Side-chain swaps in a minibinder against a DUF2877 domain-containing protein

The target was a DUF2877 domain-containing protein from Budviciaceae, or possibly one domain of it: MQQNRIRFSPLATSQHISLIDGEVKCHSIYSKAINLVLANGQLLTLQHGVQAMSPFGMVLQQDDFCYLADSLLIDQVGTIQQQQIILDDMQIDCAERRLSLKAELTGTINGQNLQQAMIQHNGCCGLYGDLAGLVSSRLNDELLALQQGFVRWLSGESVSWQSFVGKGPGLTPSMDDTLVGMLLTAYSDRRLSHRLKQLSFFSQEEHQRLELLTTIVSVNYLSYAARGIFATPSLRLSRAMVGNSQHKMMMSVSQLLTSGHHSGADTLLGVWLGYLAINDYFSQAA

The starting binder: SEERREQYKALFREVARELVRYFRSGGSNLSREQLEALRDQFNAILRAAGIKYEIDDLETELIVISILSIVRNNPDDEEAEKAIERFFDRYFDD

Folding the sequences together gives this model.
Amino acid sequence: MQQNRIRFSPLATSQHISLIDGEVKCHSIYSKAINLVLANGQLLTLQHGVQAMSPFGMVLQQDDFCYLADSLLIDQVGTIQQQQIILDDMQIDCAERRLSLKAELTGTINGQNLQQAMIQHNGCCGLYGDLAGLVSSRLNDELLALQQGFVRWLSGESVSWQSFVGKGPGLTPSMDDTLVGMLLTAYSDRRLSHRLKQLSFFSQEEHQRLELLTTIVSVNYLSYAARGIFATPSLRLSRAMVGNSQHKMMMSVSQLLTSGHHSGADTLLGVWLGYLAINDYFSQAA
Amino acid sequence: SEERREQYKALFREVARELVRYFRSGGSNLSREQLEALRDQFNAILRAAGIKYEIDDLETELIVISILSIVRNNPDDEEAEKAIERFFDRYFDD
């Protein structure tokens, strides 16, 4: 007998997720996101709206997302078969449109435009206060240590990030968002294209321990960022940073600041620290 | 001016009609060539309106995804066209 399933056709799917056949489980349900865990432990996020598409996201129409959010239960188990997610009587197809979310290393960072935009829009970081103040002042000891650690990492040293991972409030802790931002800046700079292929941000031991240090959502964002893959607001900023348009820079910063309570500002702090670290790295080489 | 604003609104209206026709006729995805052509069309309209920034291929792709959502949410072609026009007004107004 043929089963009648309610079919959902996503508008877009991240190119970077692999819909491996096997078990899938509903992990968590939020107002704007449903997190599924695949058989290999990776996340797949169902969401509506393209404005903040996750590196591991599927974008649905709002009504389809709301139906799924109302119908799914945490810990509910389903299967993935041939690029189709089957959860009870519901089937989610993989979108024909596969969006690349990999940053492109196309220029050098316009630090003046970046700083100016952060001062004008200003946001509140989860751990360190107002972004405008932070980008206008000397770094405190902890942020200086983080920035200098990034310089050492760019230089080829093995650097441990364990004391920073998981630090701060939220589903994506503030310092994890800051680390993502630092990586975004590095993956935007054309001069680092060859260098980044030779480096690993997390050692194999650290990568295996990330789930002990922070949330599963943040582990996935960090893992993708370490490979140069980011959410769409971050990608917009990446492209604006290497361009000459202050308008695009302002728009990109403003849009990123709408992410979560502190996540946008925490990411922007990381972008600034990454910019400073890259400048120091290339100044030492001169 | 109000007159220049009405002119580029008419150009965006034509884009809206073309996209509704495309997605209604069974189009589900745009080729790279179609995306580049659409990007260039948007930038030509923005220049005619005196807007000094340009959009890139990523932003064009994100706009297309939003438009597909609008078309699927509005079965009537005229209502879909109007909804896309309102989306363009909000997106490019600043």

All structures and outcomes here were computed predictions, and none was measured in a laboratory.

Candidate 1. The predicted affinity of the binder carrying Y53->W, E54->T and N73->D, set against the starting design, came out ahead. In a binder loop, the larger W53 ring lay against target K248 as well as H247, while T54 preserved a backbone hydrogen bond to K248. On helix 3, D73 still hydrogen-bonded to target Q61 and now also to the backbone of Q62 and D63, despite D63's like charge. Binder E59 gained a salt bridge to target R236. No swap could be credited alone, and all were carried forward as the running best.

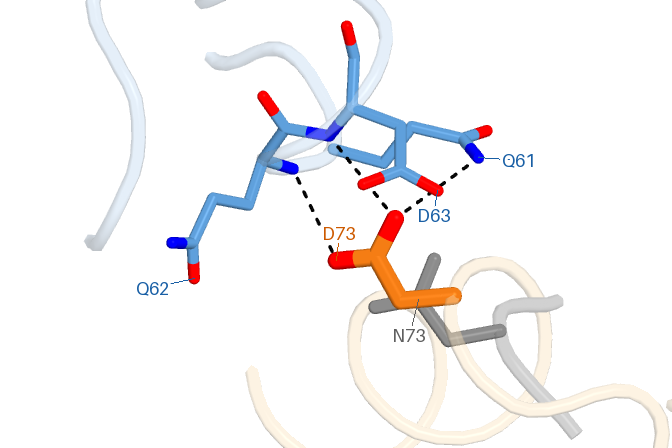
Binder swap N73->D, with the old side chain in gray, the new one in orange and target Q61, Q62 and D63 in blue. Here and below, any dashes link polar atoms that lie close in one sampled model; only those that persist from model to model count as bonds in the text.

Candidate 2. With E61->Y and D73->E, predicted binding stayed about level. Binder Y61 traded a salt bridge with target R97 for a hydrogen bond to its backbone and remained against L99. The longer E73 only grazed target Q61 and Q62. New packing of binder L68 against target R97, and binder S69 against target L11, may have compensated. Neither swap was kept.

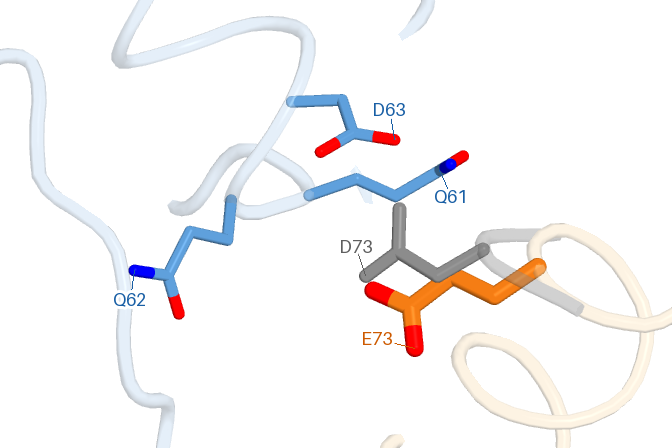
Binder swap D73->E beside target Q61, Q62 and D63.

Candidate 3. The L62->I and Y91->F variant was predicted to bind more strongly than the running best. On helix 3, I62 stayed against target V50 and touched R236 in place of T232. On helix 4, F91 brushed target Q51, R236 and M251, where tyrosine had made no lasting contact. Binder E59 added a salt bridge to target K248. A closer nonpolar fit from either swap may have helped, and both entered the new running best.

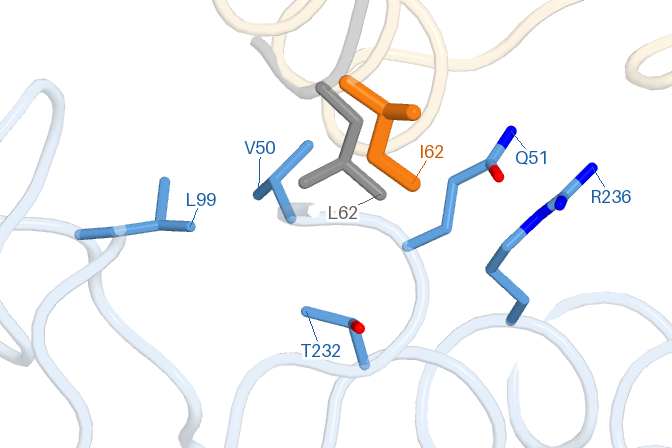
Binder swap L62->I among target V50, T232 and R236.

Candidate 4. The modelled affinity of the N29->K, I55->Y and I65->L variant fell far behind that of the running best. Binder K29 lost the hydrogen bond to target R97, which is also positively charged. Binder L65 kept target L11 and R97 but left A12 and V50, while binder Y55 settled against V50. The binder sat differently overall, making the cause hard to place, and the swaps were dropped.

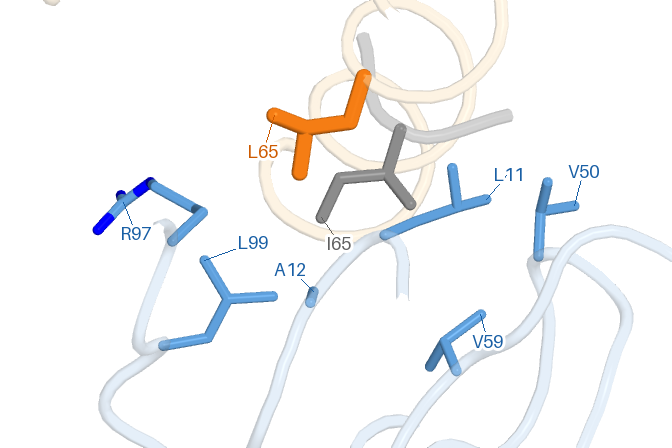
Binder swap I65->L near target L11, A12, V50 and R97.

Candidate 5. After D56->Q, L58->Q and E59->M, computed binding went down sharply. Binder D56 had formed a salt bridge with target R239, binder E59 had paired with target R236 and K248, and binder L58 had rested against target L235 and R239. The variant could not be placed reliably, so its contacts were unknown. Removing acids and a nonpolar side chain opposite this basic patch was a plausible cause. The running best stood.

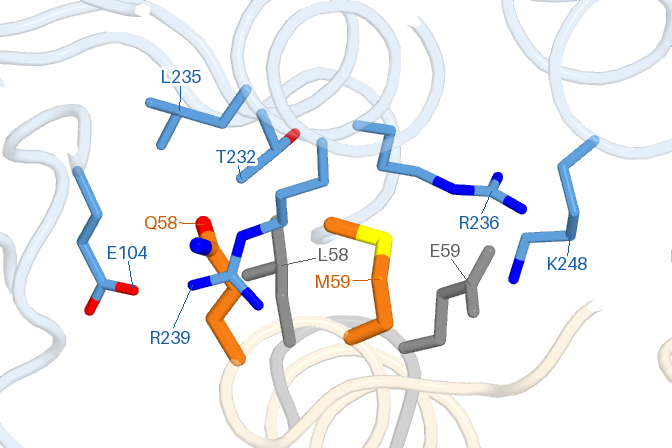
Binder swaps L58->Q and E59->M, laid onto the earlier design's pose, near target L235, R236, R239 and K248.

Candidate 6. The variant with E59->W, R72->G and F92->Y was expected to bind far less strongly than the running best. Binder W59 lay against target R236 and M251 but could form no salt bridges. Lacking a side chain, G72 gave up packing with target L11 and hydrogen bonds to S9 and Q61, and neighbouring binder D73 loosened too. Binder position 92 had little contact either way, so the other swaps seemed likelier causes. None was retained.

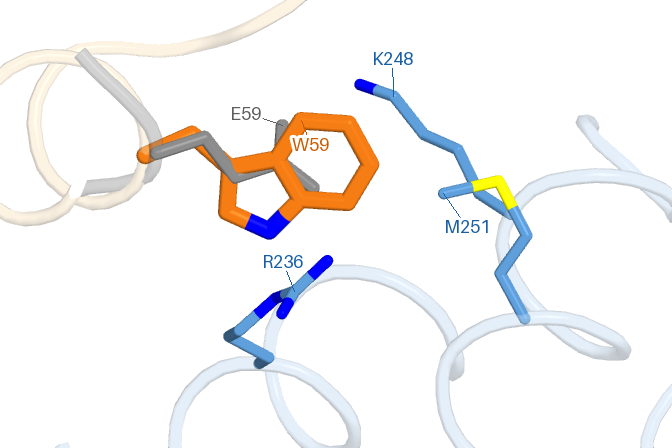
Binder swap E59->W beside target R236, K248 and M251.

Candidate 7. For E59->D, E61->L and D73->I, predicted affinity came out far behind the running best. Binder D59 preserved the salt bridges to target R236 and K248, though not the packing on R236, and L61 still met target L99. The nonpolar I73 touched target Q61 but lost aspartate's hydrogen bonds to that region, which may have contributed. The candidate was set aside.

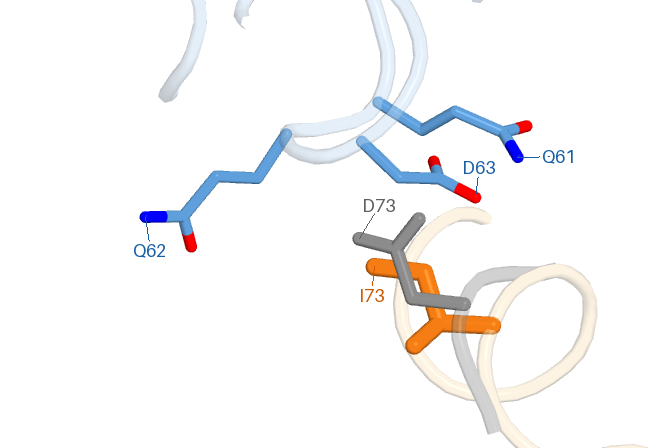
Binder swap D73->I facing target Q61, Q62 and D63.

Candidate 8. With N29->D, W53->Y and D57->L, modelled binding went down. Binder D29 gained a salt bridge to target R97, and Y53 still covered target H247 and K248. Binder L57, however, had no stable contact where aspartate had paired with target R239. That loss, or the smaller ring at position 53, may have outweighed the gain, and the running best was unchanged.

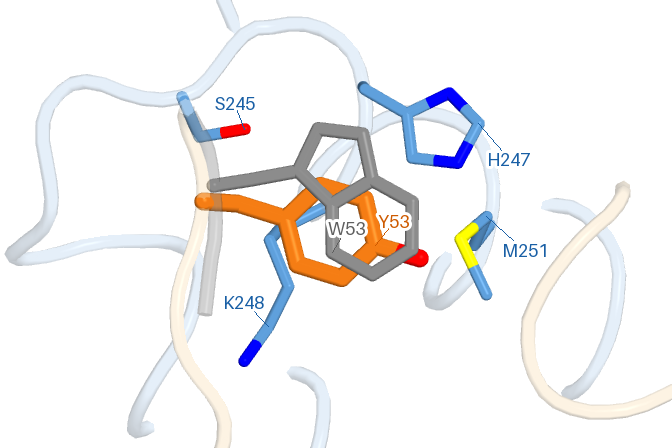
Binder swap W53->Y near target S245, H247, K248 and M251.

Candidate 9. The N29->D and I62->D variant was computed to bind much more weakly than the running best. Binder D29 again paired with target R97. Binder D62 stayed against target V50 and hydrogen-bonded to Q51 but left R236, which also lost its salt bridge with binder E59. A carboxylate is costly to strip of water, so placing one against valine was probably unfavorable. Both swaps were discarded.

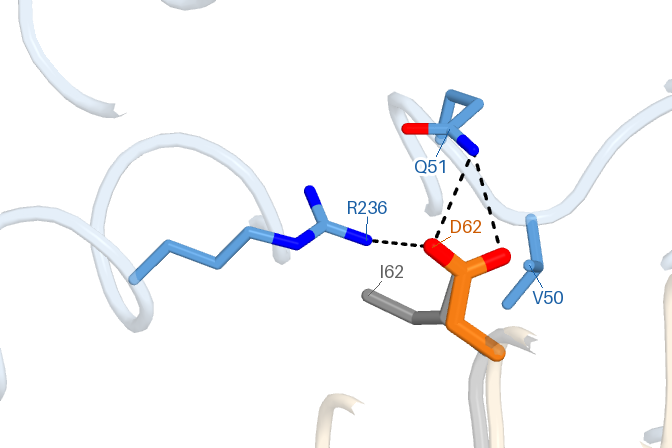
Binder swap I62->D among target V50, Q51 and R236.

Candidate 10. The expected affinity of the W53->S, D57->Y and D73->N variant trailed the running best by a wide margin. The small S53 merely skimmed target S245 and K248, Y57 forfeited the salt bridge to target R239, and N73 lost the hydrogen bonds around target Q61. With contacts weakened at separate sites, the cost could not be assigned to one swap. Nothing was carried forward.

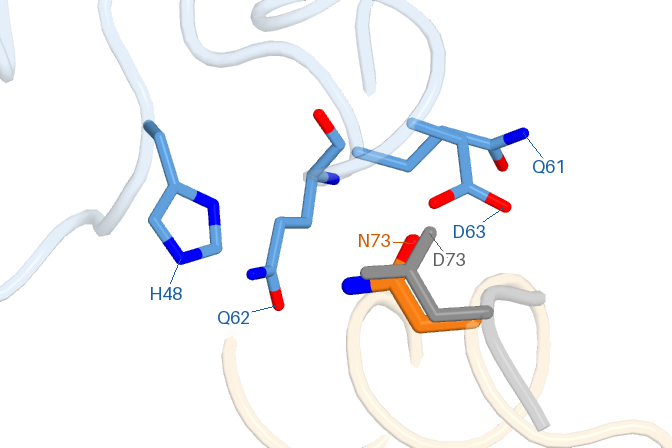
Binder swap D73->N near target H48, Q61, Q62 and D63.

Candidate 11. Following L58->F, I65->V and D94->N, predicted binding dropped steeply. Binder L58 had fitted against target L235 and R239, binder I65 against target L11, A12, V50 and R97, and the binder's terminal D94 against target H247 and M251. No dependable arrangement emerged for the variant, so new contacts offered no explanation. Phenylalanine may have been too bulky, or valine too short. The running best remained.

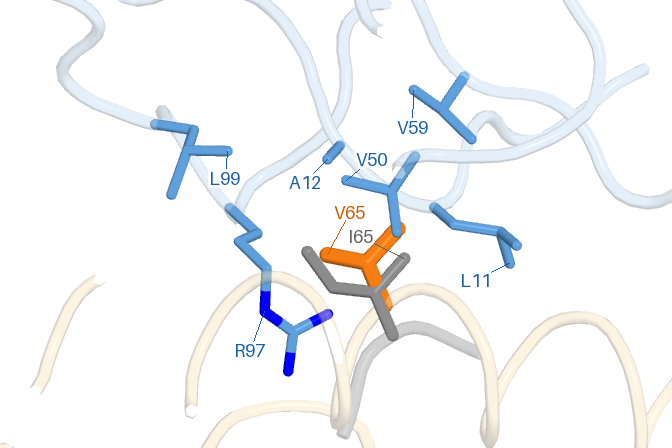
Binder swap I65->V, laid onto the earlier design's pose, near target L11, A12, V50 and R97.

Candidate 12. The variant carrying W53->Y, V64->T and D73->S was predicted to bind less strongly than the running best. Binder Y53 retained target H247 and K248, and T64, like valine, hardly reached target R97. The clearest change was at binder S73, which lost the hydrogen bonds to target Q61, Q62 and D63. New links from binder S28 to target E96 and binder D56 to target K248 apparently did not make up the difference, and the swaps were left behind.

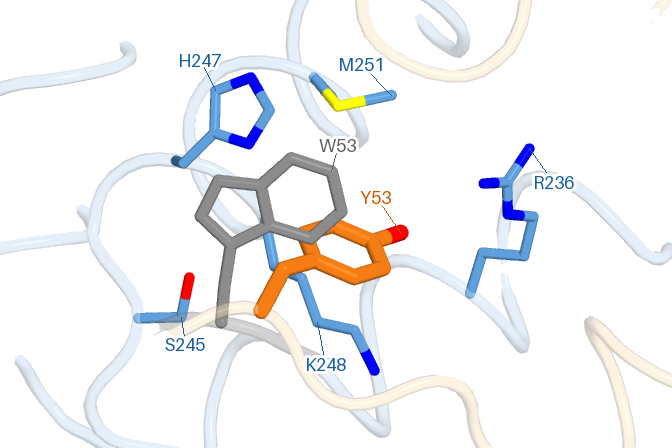
Binder swap W53->Y with target R236, H247, K248 and M251.

Candidate 13. The computed affinity of the D56->E, E61->D and F87->I variant came out far below that of the running best. The longer E56 bridged to both target R239 and K248, but binder D57 and L58 lost their hold on R239. Binder D61 still met target L99, and I87 lost only a faint touch on target Q51. Lengthening one acid may have disturbed its neighbours' contacts, though that swap was not isolated. None was adopted.

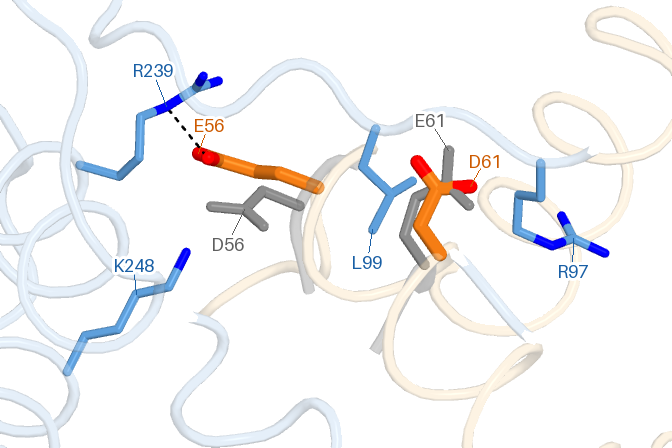
Binder swaps D56->E and E61->D beside target R97, L99, R239 and K248.

Candidate 14. With W53->H, L58->D and S69->G, modelled binding fell a long way. Binder D58 made a salt bridge to target R239 but left L235, while binder D57 and E59 lost their bridges to target R239 and R236, respectively. Binder H53 scarcely reached target H247, and binder position 69 stayed marginal. The new charge pair seemed a poor exchange for the lost packing and bridges, and the running best held.

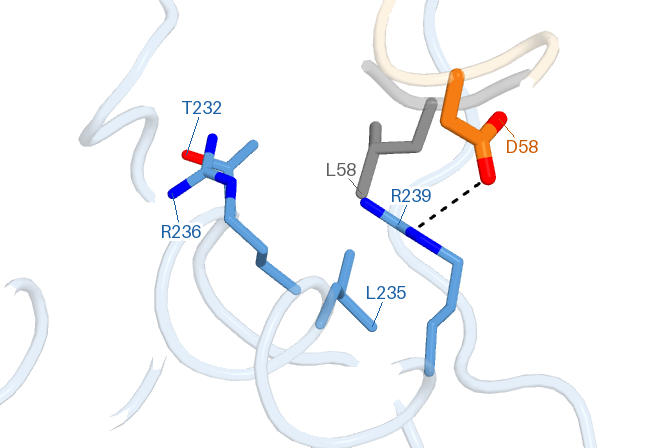
Binder swap L58->D among target T232, L235, R236 and R239.

Candidate 15. The I65->M and L68->E variant was expected to bind far more weakly than the running best. Binder M65 kept target A12 and R97 but exchanged L11 and V50 for R98 and L99. Binder E68 also left target L11, forming a salt bridge with R97, and the binder's overall placement changed. Losing the nonpolar cover over L11 was a plausible reason. The swaps were not kept.

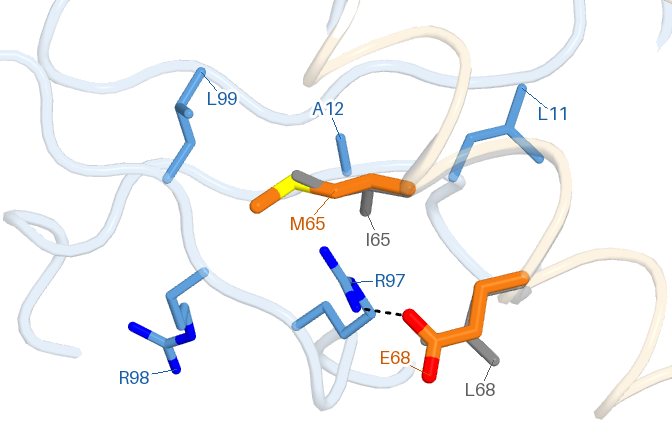
Binder swaps I65->M and L68->E, with the old binder laid onto the new pose, near target L11, A12, R97, R98 and L99.

The best design overall was candidate 3, which carried Y53->W, E54->T, L62->I, N73->D and Y91->F. It was predicted to bind better than the start, with a confidently modelled interface.

Its sequence: SEERREQYKALFREVARELVRYFRSGGSNLSREQLEALRDQFNAILRAAGIKWTIDDLETEIIVISILSIVRDNPDDEEAEKAIERFFDRFFDD

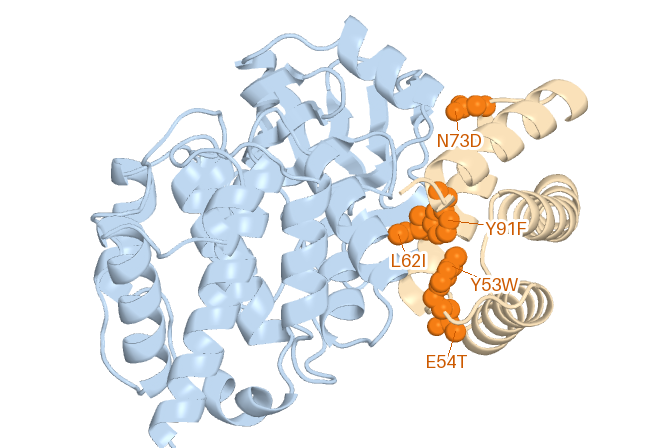
The final complex, with the target in pale blue, the binder in pale orange and side chains that differ from the start as orange spheres.

Against this target, binder helix 3 and the loop before it carried most of the interface. Because swaps always came in groups, preferences at single positions remained inferences. The predictions favored aliphatic side chains along the helix: L58 against target L235 and R239, I62 against target V50 and R236, and I65 and L68 over target L11. They also favored the acidic D56, D57 and E59 opposite the target's basic R236, R239 and K248. At one end, a large aromatic W53 suited target H247 and K248. At the other, R72 hydrogen-bonded to target S9 and Q61, and D73 to target Q61 through D63, although glutamate at binder position 73 came out even when paired with E61->Y.

The predictions disfavored candidates that put charge at binder positions 58, 62 or 68, replaced I65 even with a similar residue, removed the acids facing the basic patch, shrank W53 or R72, or left position 73 neutral. An added salt bridge did not rescue predicted binding in candidates that gave up these features.